Student: The target is a DUF4625 domain-containing protein from Parapedobacter: MNNITNKRNKFLVYILLGFTFFSWAACDKGGTPTVDKPLIESLEVGHDNDGIAHPGSDLHLDAAILAPGVIARITLSIHPEGETGWTFERVYTEGYEGLKNADFHEHIDIPADAAEGEYHLHLTVVDKAGNTAETESHLDIVAGEDDHGDHDHDHDH

The starting design is an 82-residue minibinder: NPRPVVFRYRVGGEEQEFSFTSPRLFERVLRMLFRYYEGEDMRVVLEAENGNRVDIYVRADEKEEKFDEILYNFRYLLLLNQ

This is the structural model for those sequences.
């Protein structure tokens, strides 16, 4: 019950737009694929889905996946919003390939020298029928409480 | 650990079939499906490995009520599979 708050609404909006594309394509061709595309429930980023991490820390990721066409692979991609910063890509098959539903529950070690800033995360699921689904989320990498700007003292540093 | 509960659903077309052992994963998937098929009626079948079966028709305007009913029956059937 506590999870009906505004945080999920943002992810739901992006997911619904993705579903609209699938429906739109089906109407356009007159015949639909015999296997529905994968669906991804909102990607949770960080503990309590706070979207915040620190350099050198462990990043927790969680999503639910439904794949009528059977999971072939899952790809996680993380990029800085700017042109510089940490980049990451990992392809997951072990433990997921061959399943029609799964919890994607993974941990990523953020390098100690990862640049602070805003990052995009993409989670892509490809099924064995060649269908894909993607969800997108955000991550802020911040160093210590001083990066919030006013936990210690004044800001004249 | 527990043997899976088979979940089948149909929205207008072909029936889809999945197996779950986790109530948490099932709840997340059911919520996702109800949002994805918002405005559409859905037929749901839950079946335990011993053959006990629940058949639930969900009208588009009943989804909040039926969500809880389906989840309750899933947990009940999963208990029968242990």
């Amino acid at each position: 019950m506590n999870n009906i708050t505004n945080k999920r609404n943002k992810f739901l909006v992006y997911i619904l737009l993705g579903f609209t594309f699938f429906s739109w394509a089906a109407c356009d061709k007159g015949g639909t694929p015999t296997v529905d595309k994968p669906l991804i429930e909102s990607l949770e980023v960080g503990h309590d889905n706070d979207g915040i991490a620190h350099p050198g820390s462990d990043l927790h990721l969680d999503a639910a996946i439904l794949a009528p066409g059977v999971i072939a692979r899952i790809t996680l991609s993380i990029h800085p919003e700017g042109e510089t910063g940490w980049t990451f890509e990992r392809v997951y098959t072990e433990g997921y390939e061959g399943l029609k539903n799964a919890d994607f529950h993974e941990h990523i070690d953020i390098p100690a020298d990862a640049a602070e800033g805003e990052y995009h995360l993409h989670l892509t699921v490809v099924d064995k029928a060649g269908n894909t689904a993607e969800t997108e989320s955000h991550l802020d990498i911040v160093a210590g409480e001083d990066d919030h700007g006013d936990h210690d003292h004044d800001h004249d540093h | 650990n527990p043997r899976p509960v088979v979940f089948r659903y149909r929205v207008g077309g072909e029936e889809q079939e999945f197996s779950f052992t986790s109530p948490r994963l099932f709840e997340r998937v059911l919520r996702m499906l109800f949002r994805y098929y918002e405005g559409e009626d859905m037929r749901v079948v839950l079946e335990a490995e011993n053959g006990n079966r629940v058949d639930i028709y969900v009208r588009a305007d009943e989804k909040e009520e039926k969500f809880d009913e389906i989840l309750y029956n899933f947990r009940y059937l999963l208990l029968l599979n242990q």

How does it sit?

Tutor: All structures and binding outcomes here are computed, and none is measured. On the binder's second strand, E17 and S19 make backbone hydrogen bonds to target K100 and N101, respectively. Binder F18 rests against target L66, P68 and K100, and F20 against N101.

On the binder's first helix, L25 covers target A64 and N101 through D103, V29 and L33 meet L66, and M32 and Y36 meet L39. Binder R28 forms salt bridges with target D62 and D103, and R35 with E41.

Student: Call the best design so far the parent. Would swapping in S19E, N50D and R53V be an upgrade?

Tutor: Yes, a predicted upgrade, so this variant becomes the parent. Position 19 keeps its backbone bond to target N101, while loop position 50 and fourth-strand position 53 have no lasting target contact. The contacts don't explain the gain.

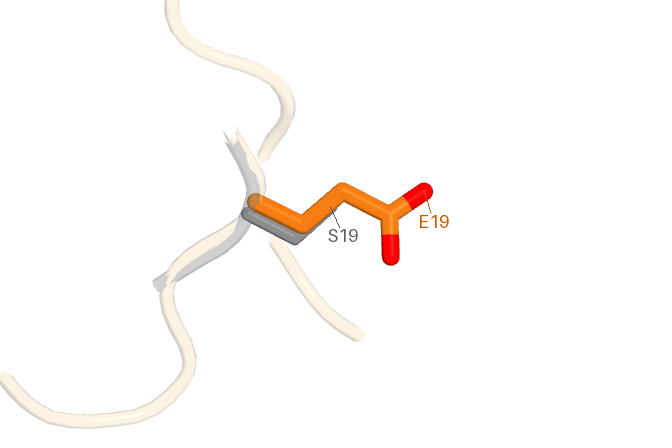
S19E, with the old side chain gray and the new one orange; target residues, blue in close-ups, are too distant to appear. Here and below, any dashes link polar atoms that lie close in one sampled model; the text goes by what most predictions agree on, which may be fewer bonds.

Student: What is the expected outcome of F20M?

Tutor: Probably diminished binding. Methionine still touches target N101, but the binder shifts, bringing its M32 against target A64. A flat, rigid ring may seat this strand better than a flexible chain.

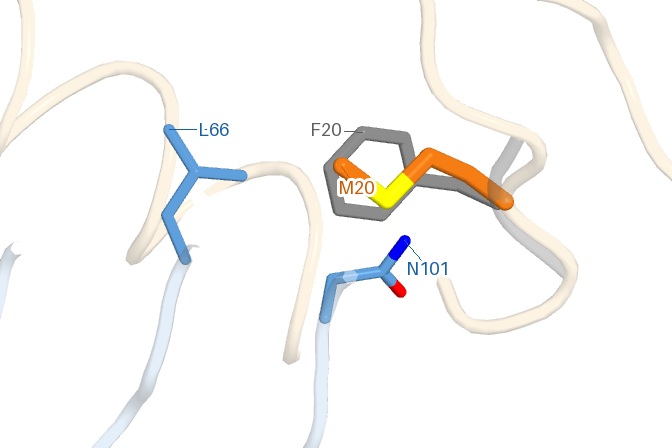
F20M with target L66 and N101.

Student: Do E19D, L25F and R31Y damage binding?

Tutor: They do; predicted binding suffers greatly, and no reliable placement emerges. Helix residue R31 has no stable contact in the parent, whereas L25 lies against target A64 and N101 through D103. Phenylalanine might crowd that patch, though its effect isn't isolated.

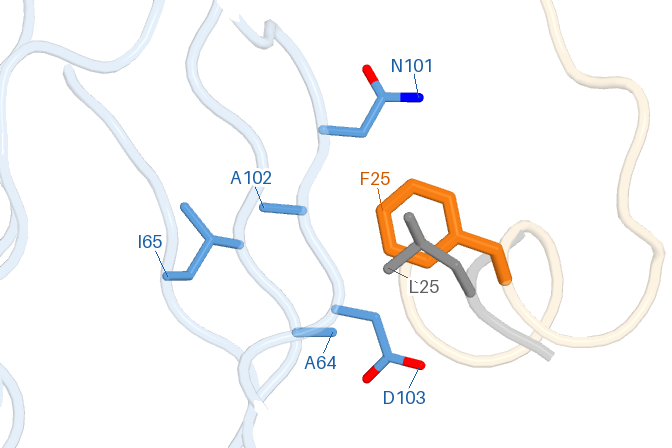
L25F with target A64, I65 and N101 through D103.

Student: Imagine the parent with only L25K and R28H changed. How would affinity compare?

Tutor: Much lower predicted affinity, with no dependable pose. Lysine brings charge to leucine's packing site, and histidine, shorter than arginine and mostly neutral, is poorly suited to bridging target D62 and D103. Either could be responsible.

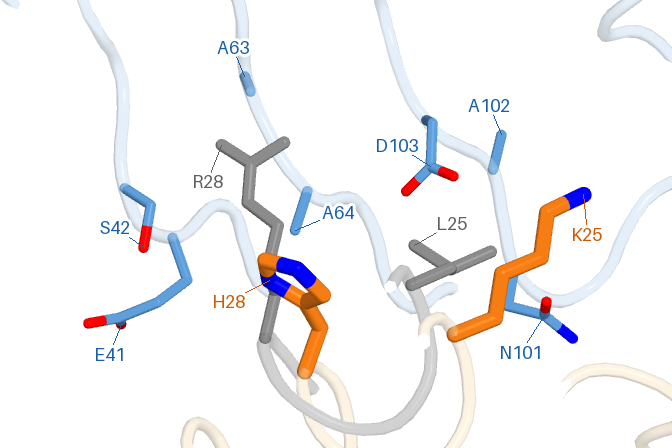
L25K and R28H with target residues including E41, A64 and D103.

Student: How does the variant with E17Y and R28K compare with the parent?

Tutor: It falls far short in predicted affinity. Position 17 retains its backbone bond to target K100. In a shifted pose, binder K28 keeps target D62 and A64 but loses D103 and A63. Arginine's broad charged tip probably spans the acids better, although the tyrosine may also matter.

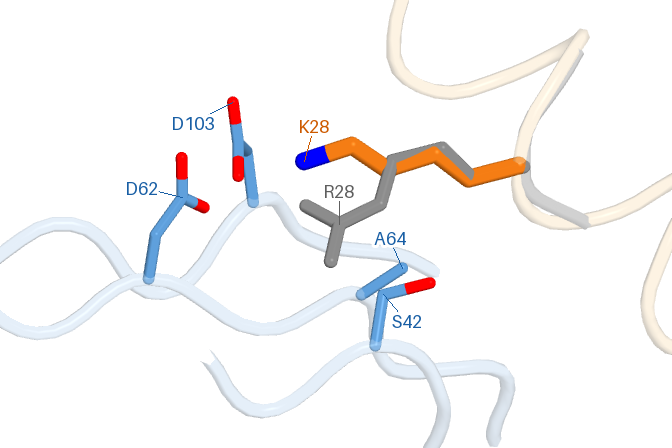
R28K with target S42, D62, A64 and D103, the old binder overlaid on the new pose.

Student: After L25R, M32R and Y36H, does the binder attach better?

Tutor: No, it is predicted to attach far less well, and its placement is uncertain. In the parent, M32 lies along target L39, I40 and E41, Y36 touches L39, and L25 covers the A102 patch. Making all of them charged or more polar plausibly spoils that packing.

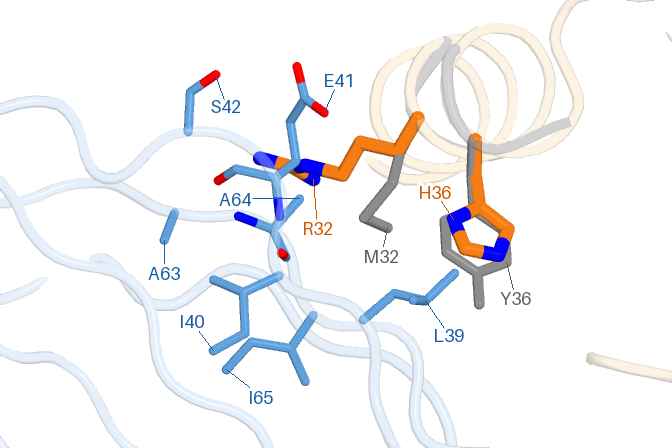
M32R and Y36H overlaid on the earlier pose, with target residues including L39, I40 and E41.

Student: Suppose someone swaps in M32L alone. Is that an upgrade?

Tutor: Yes, the predictions favor it, and it is carried forward. Leucine meets the same target L39, I40 and E41, perhaps fitting better because it is branched and less flexible. The gain comes despite a shift that separates binder L25 from target A64, and R28 from A63.

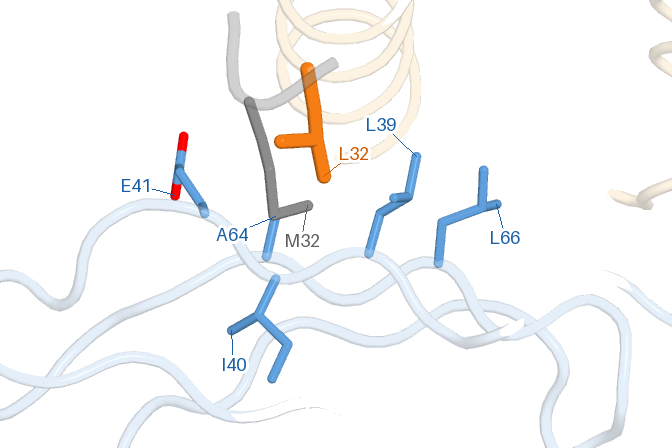
M32L with target L39, I40, E41, A64 and L66.

Student: What should I expect from V29I and L78F?

Tutor: Probably improved binding, and both join the parent. Binder V29 touches only target L66, while I29 also reaches A64 and I65 as the pose adjusts. Position 78, on the second helix, makes no persistent contact either way. Isoleucine's extra carbon filling a gap is the likelier explanation, but the substitutions aren't separated.

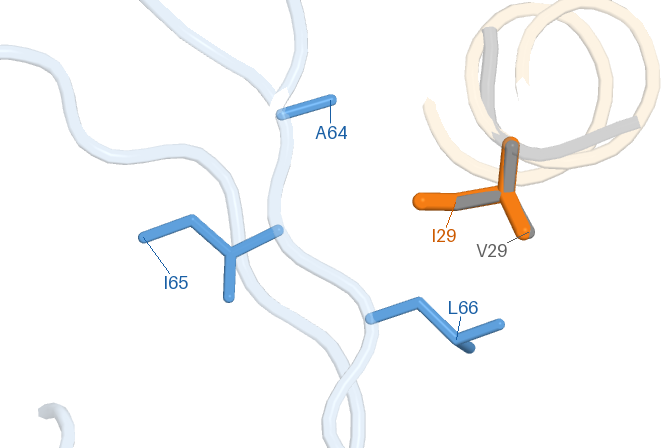
V29I with target A64, I65 and L66, the old binder overlaid on the new pose.

Student: Assess whether F20Y and N73S damage binding.

Tutor: They do; modelled binding suffers badly. Tyrosine only grazes target N101. The binder moves, its R28 regaining target A63, but E17 loses its bond to K100 and I29 leaves I65. Since second-helix position 73 has no stable contact, the added hydroxyl at 20 is the likelier cause.

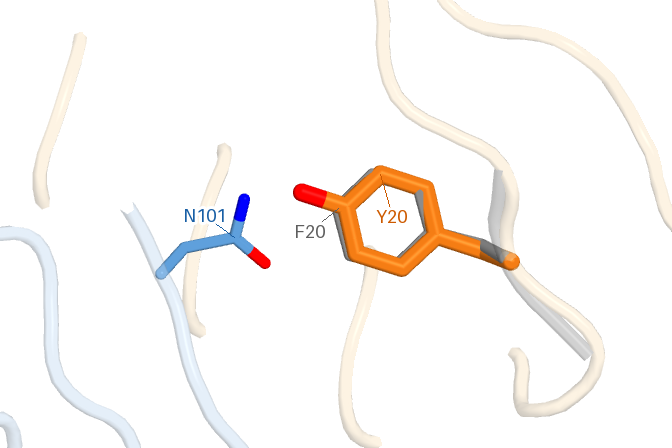
F20Y with target N101, the old binder overlaid on the new pose.

Student: Imagine a version differing by F20L, R28E and Y76D. How would its affinity compare?

Tutor: Far lower computed affinity, without a trustworthy pose. The parent's R28 now pairs with target E41 as well as D62 and D103, so glutamate there would probably be repelled. Losing F20's ring against target N101 could contribute, as could changing Y76, though that second-helix residue lacks lasting contact.

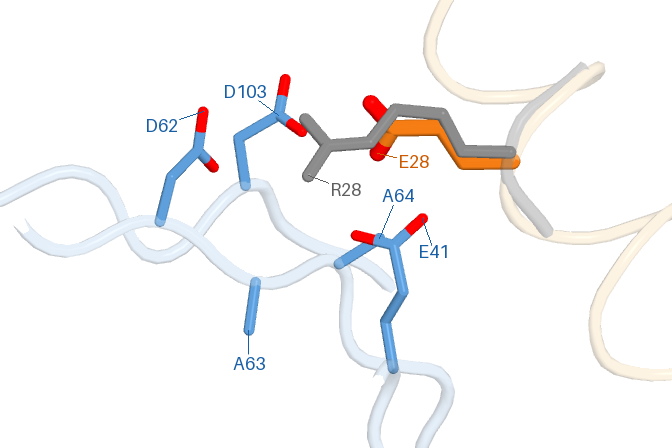
R28E overlaid on the earlier pose, with target E41, D62, A63, A64 and D103.

Student: How does the variant with D55S and R59K compare?

Tutor: It matches the parent closely in predicted affinity and isn't kept. The pose moves, but neither fourth-strand position 55 nor loop position 59 consistently touches the target, before or after.

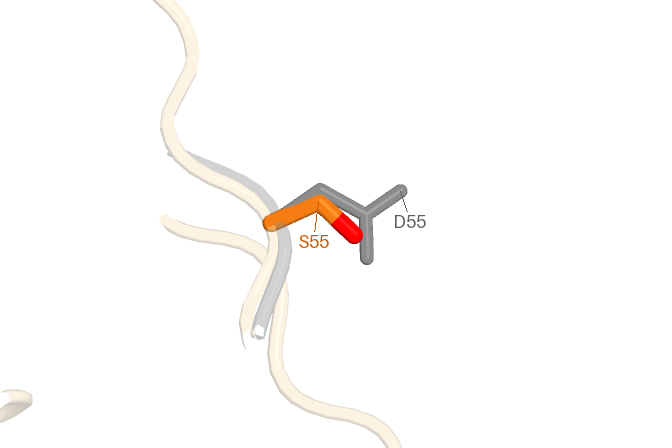
D55S, the old binder overlaid on the new pose, with no target residue near enough to draw.

Student: Does the binder attach better after F18H and L25S?

Tutor: No, it is expected to attach much less well, in a different pose. Binder F18's packing on target L66, P68 and K100 gives way to histidine brushing N101 and A102. Serine at 25 hydrogen-bonds to target D103 but gives up N101 and A102. The new polar bond apparently cannot repay the lost hydrophobic packing.

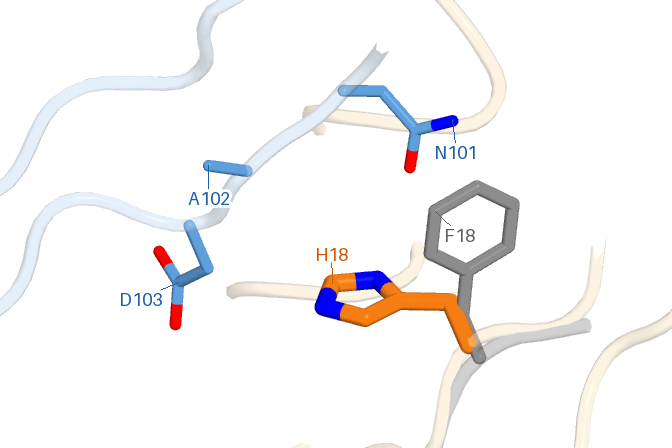
F18H with target N101, A102 and D103, the old binder overlaid on the new pose.

Student: Would F18M, R28K and Y37K be an upgrade?

Tutor: No, a large predicted downgrade. Binder M18 loses target P68, and K28 keeps only D103 among its acidic partners. On the first helix, K37 forms a salt bridge with target D36, which tyrosine only skims. The shifted binder also sets its Q16 against target P68, and its E14 against the like-charged D36. Lysine again looks a poor replacement for arginine, though the blame may be shared.

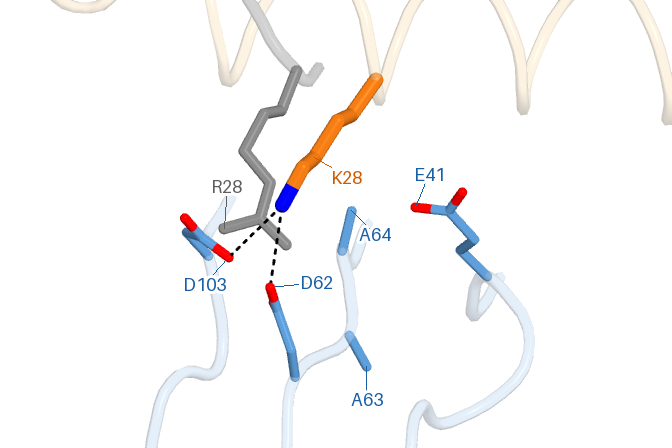
R28K with target E41, D62, A63, A64 and D103.

Student: What is the expected outcome of E19A and L32F?

Tutor: Probably greatly diminished binding. Alanine preserves the backbone bond to target N101. Phenylalanine keeps target L39 and E41 but loses I40, while binder R28 loses target E41 and I29 loses I65. The bulky ring may displace the helix, though removing glutamate could also cost something.

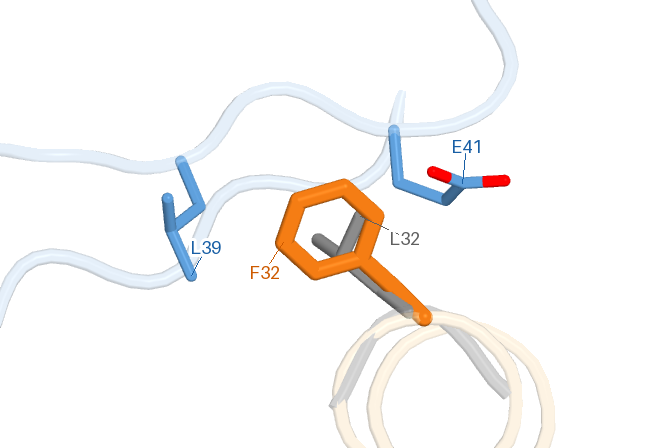
L32F with target L39 and E41, the old binder overlaid on the new pose.

Student: Do L25M, L33Q and K66Y damage binding?

Tutor: They do; predicted binding suffers severely, leaving no credible pose. The parent's L25 covers target N101 through D103, and its L33 meets target L66, while second-helix K66 has no regular partner. Polar glutamine may suit that target leucine poorly, and methionine may fit differently at 25.

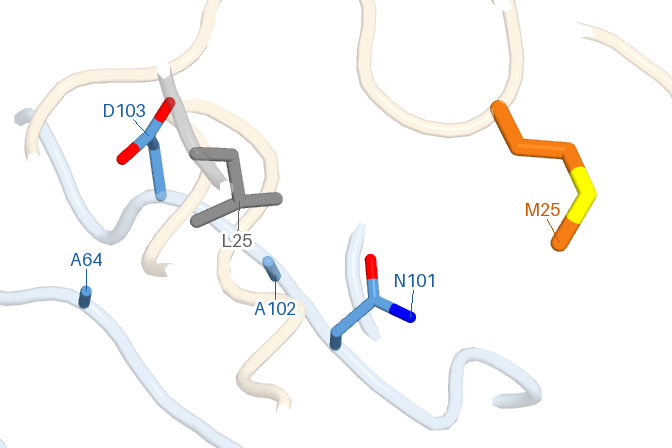
L25M overlaid on the earlier pose, with target A64 and N101 through D103.

Student: Imagine changing only V54L, I56F and K66I. How would affinity compare?

Tutor: Comparable predicted affinity, so the parent stays. Although the pose shifts, binder positions 54 and 56 on the fourth strand and 66 on the second helix remain without sustained target contact.

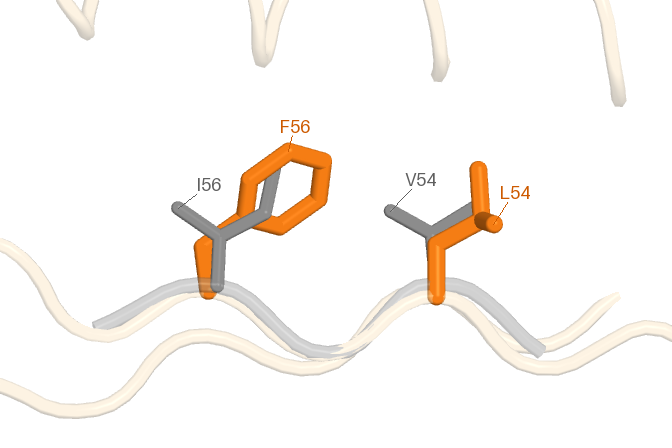
V54L and I56F, the old binder overlaid on the new pose, with no target residue near enough to draw.

Student: Which design comes out best overall?

Tutor: The one carrying S19E, V29I, M32L, N50D, R53V and L78F, which has a confidently modelled interface and far better predicted binding than the start: NPRPVVFRYRVGGEEQEFEFTSPRLFERILRLLFRYYEGEDMRVVLEAEDGNVVDIYVRADEKEEKFDEILYNFRYLFLLNQ

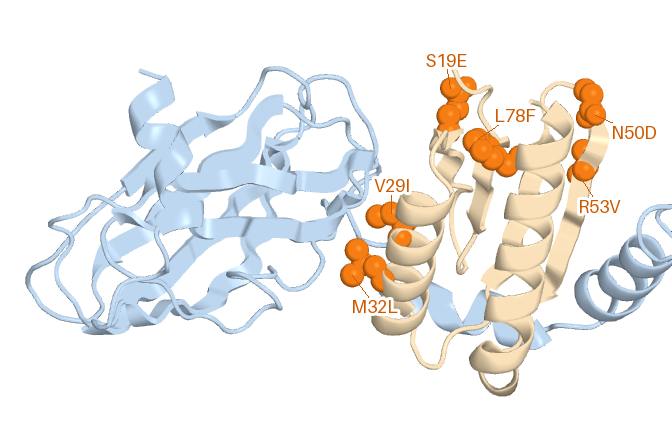
The final complex, with the target pale blue, the binder pale orange and side chains differing from the start as orange spheres.

Student: What does this target want from a binder?

Tutor: The predictions favor a strand whose backbone at 17 and 19 bonds to target K100 and N101, with phenylalanines at 18 and 20. On the helix, they favor medium-sized aliphatic side chains: L25 against target N101 through D103, I29 against A64 through L66, L32 against L39 through E41, and L33 against L66. Binder Y36 adds packing on target L39. Arginine suits the acidic patch, with binder R28 bridging target E41, D62 and D103, and binder R24 also pairing with both aspartates.

They disfavor replacing F18, F20, L25 or R28, placing an aromatic ring at 32, and making the hydrophobic face polar. Most of those warnings rest on combined substitutions; only the preferences for phenylalanine at 20 and leucine at 32, each over methionine, are isolated.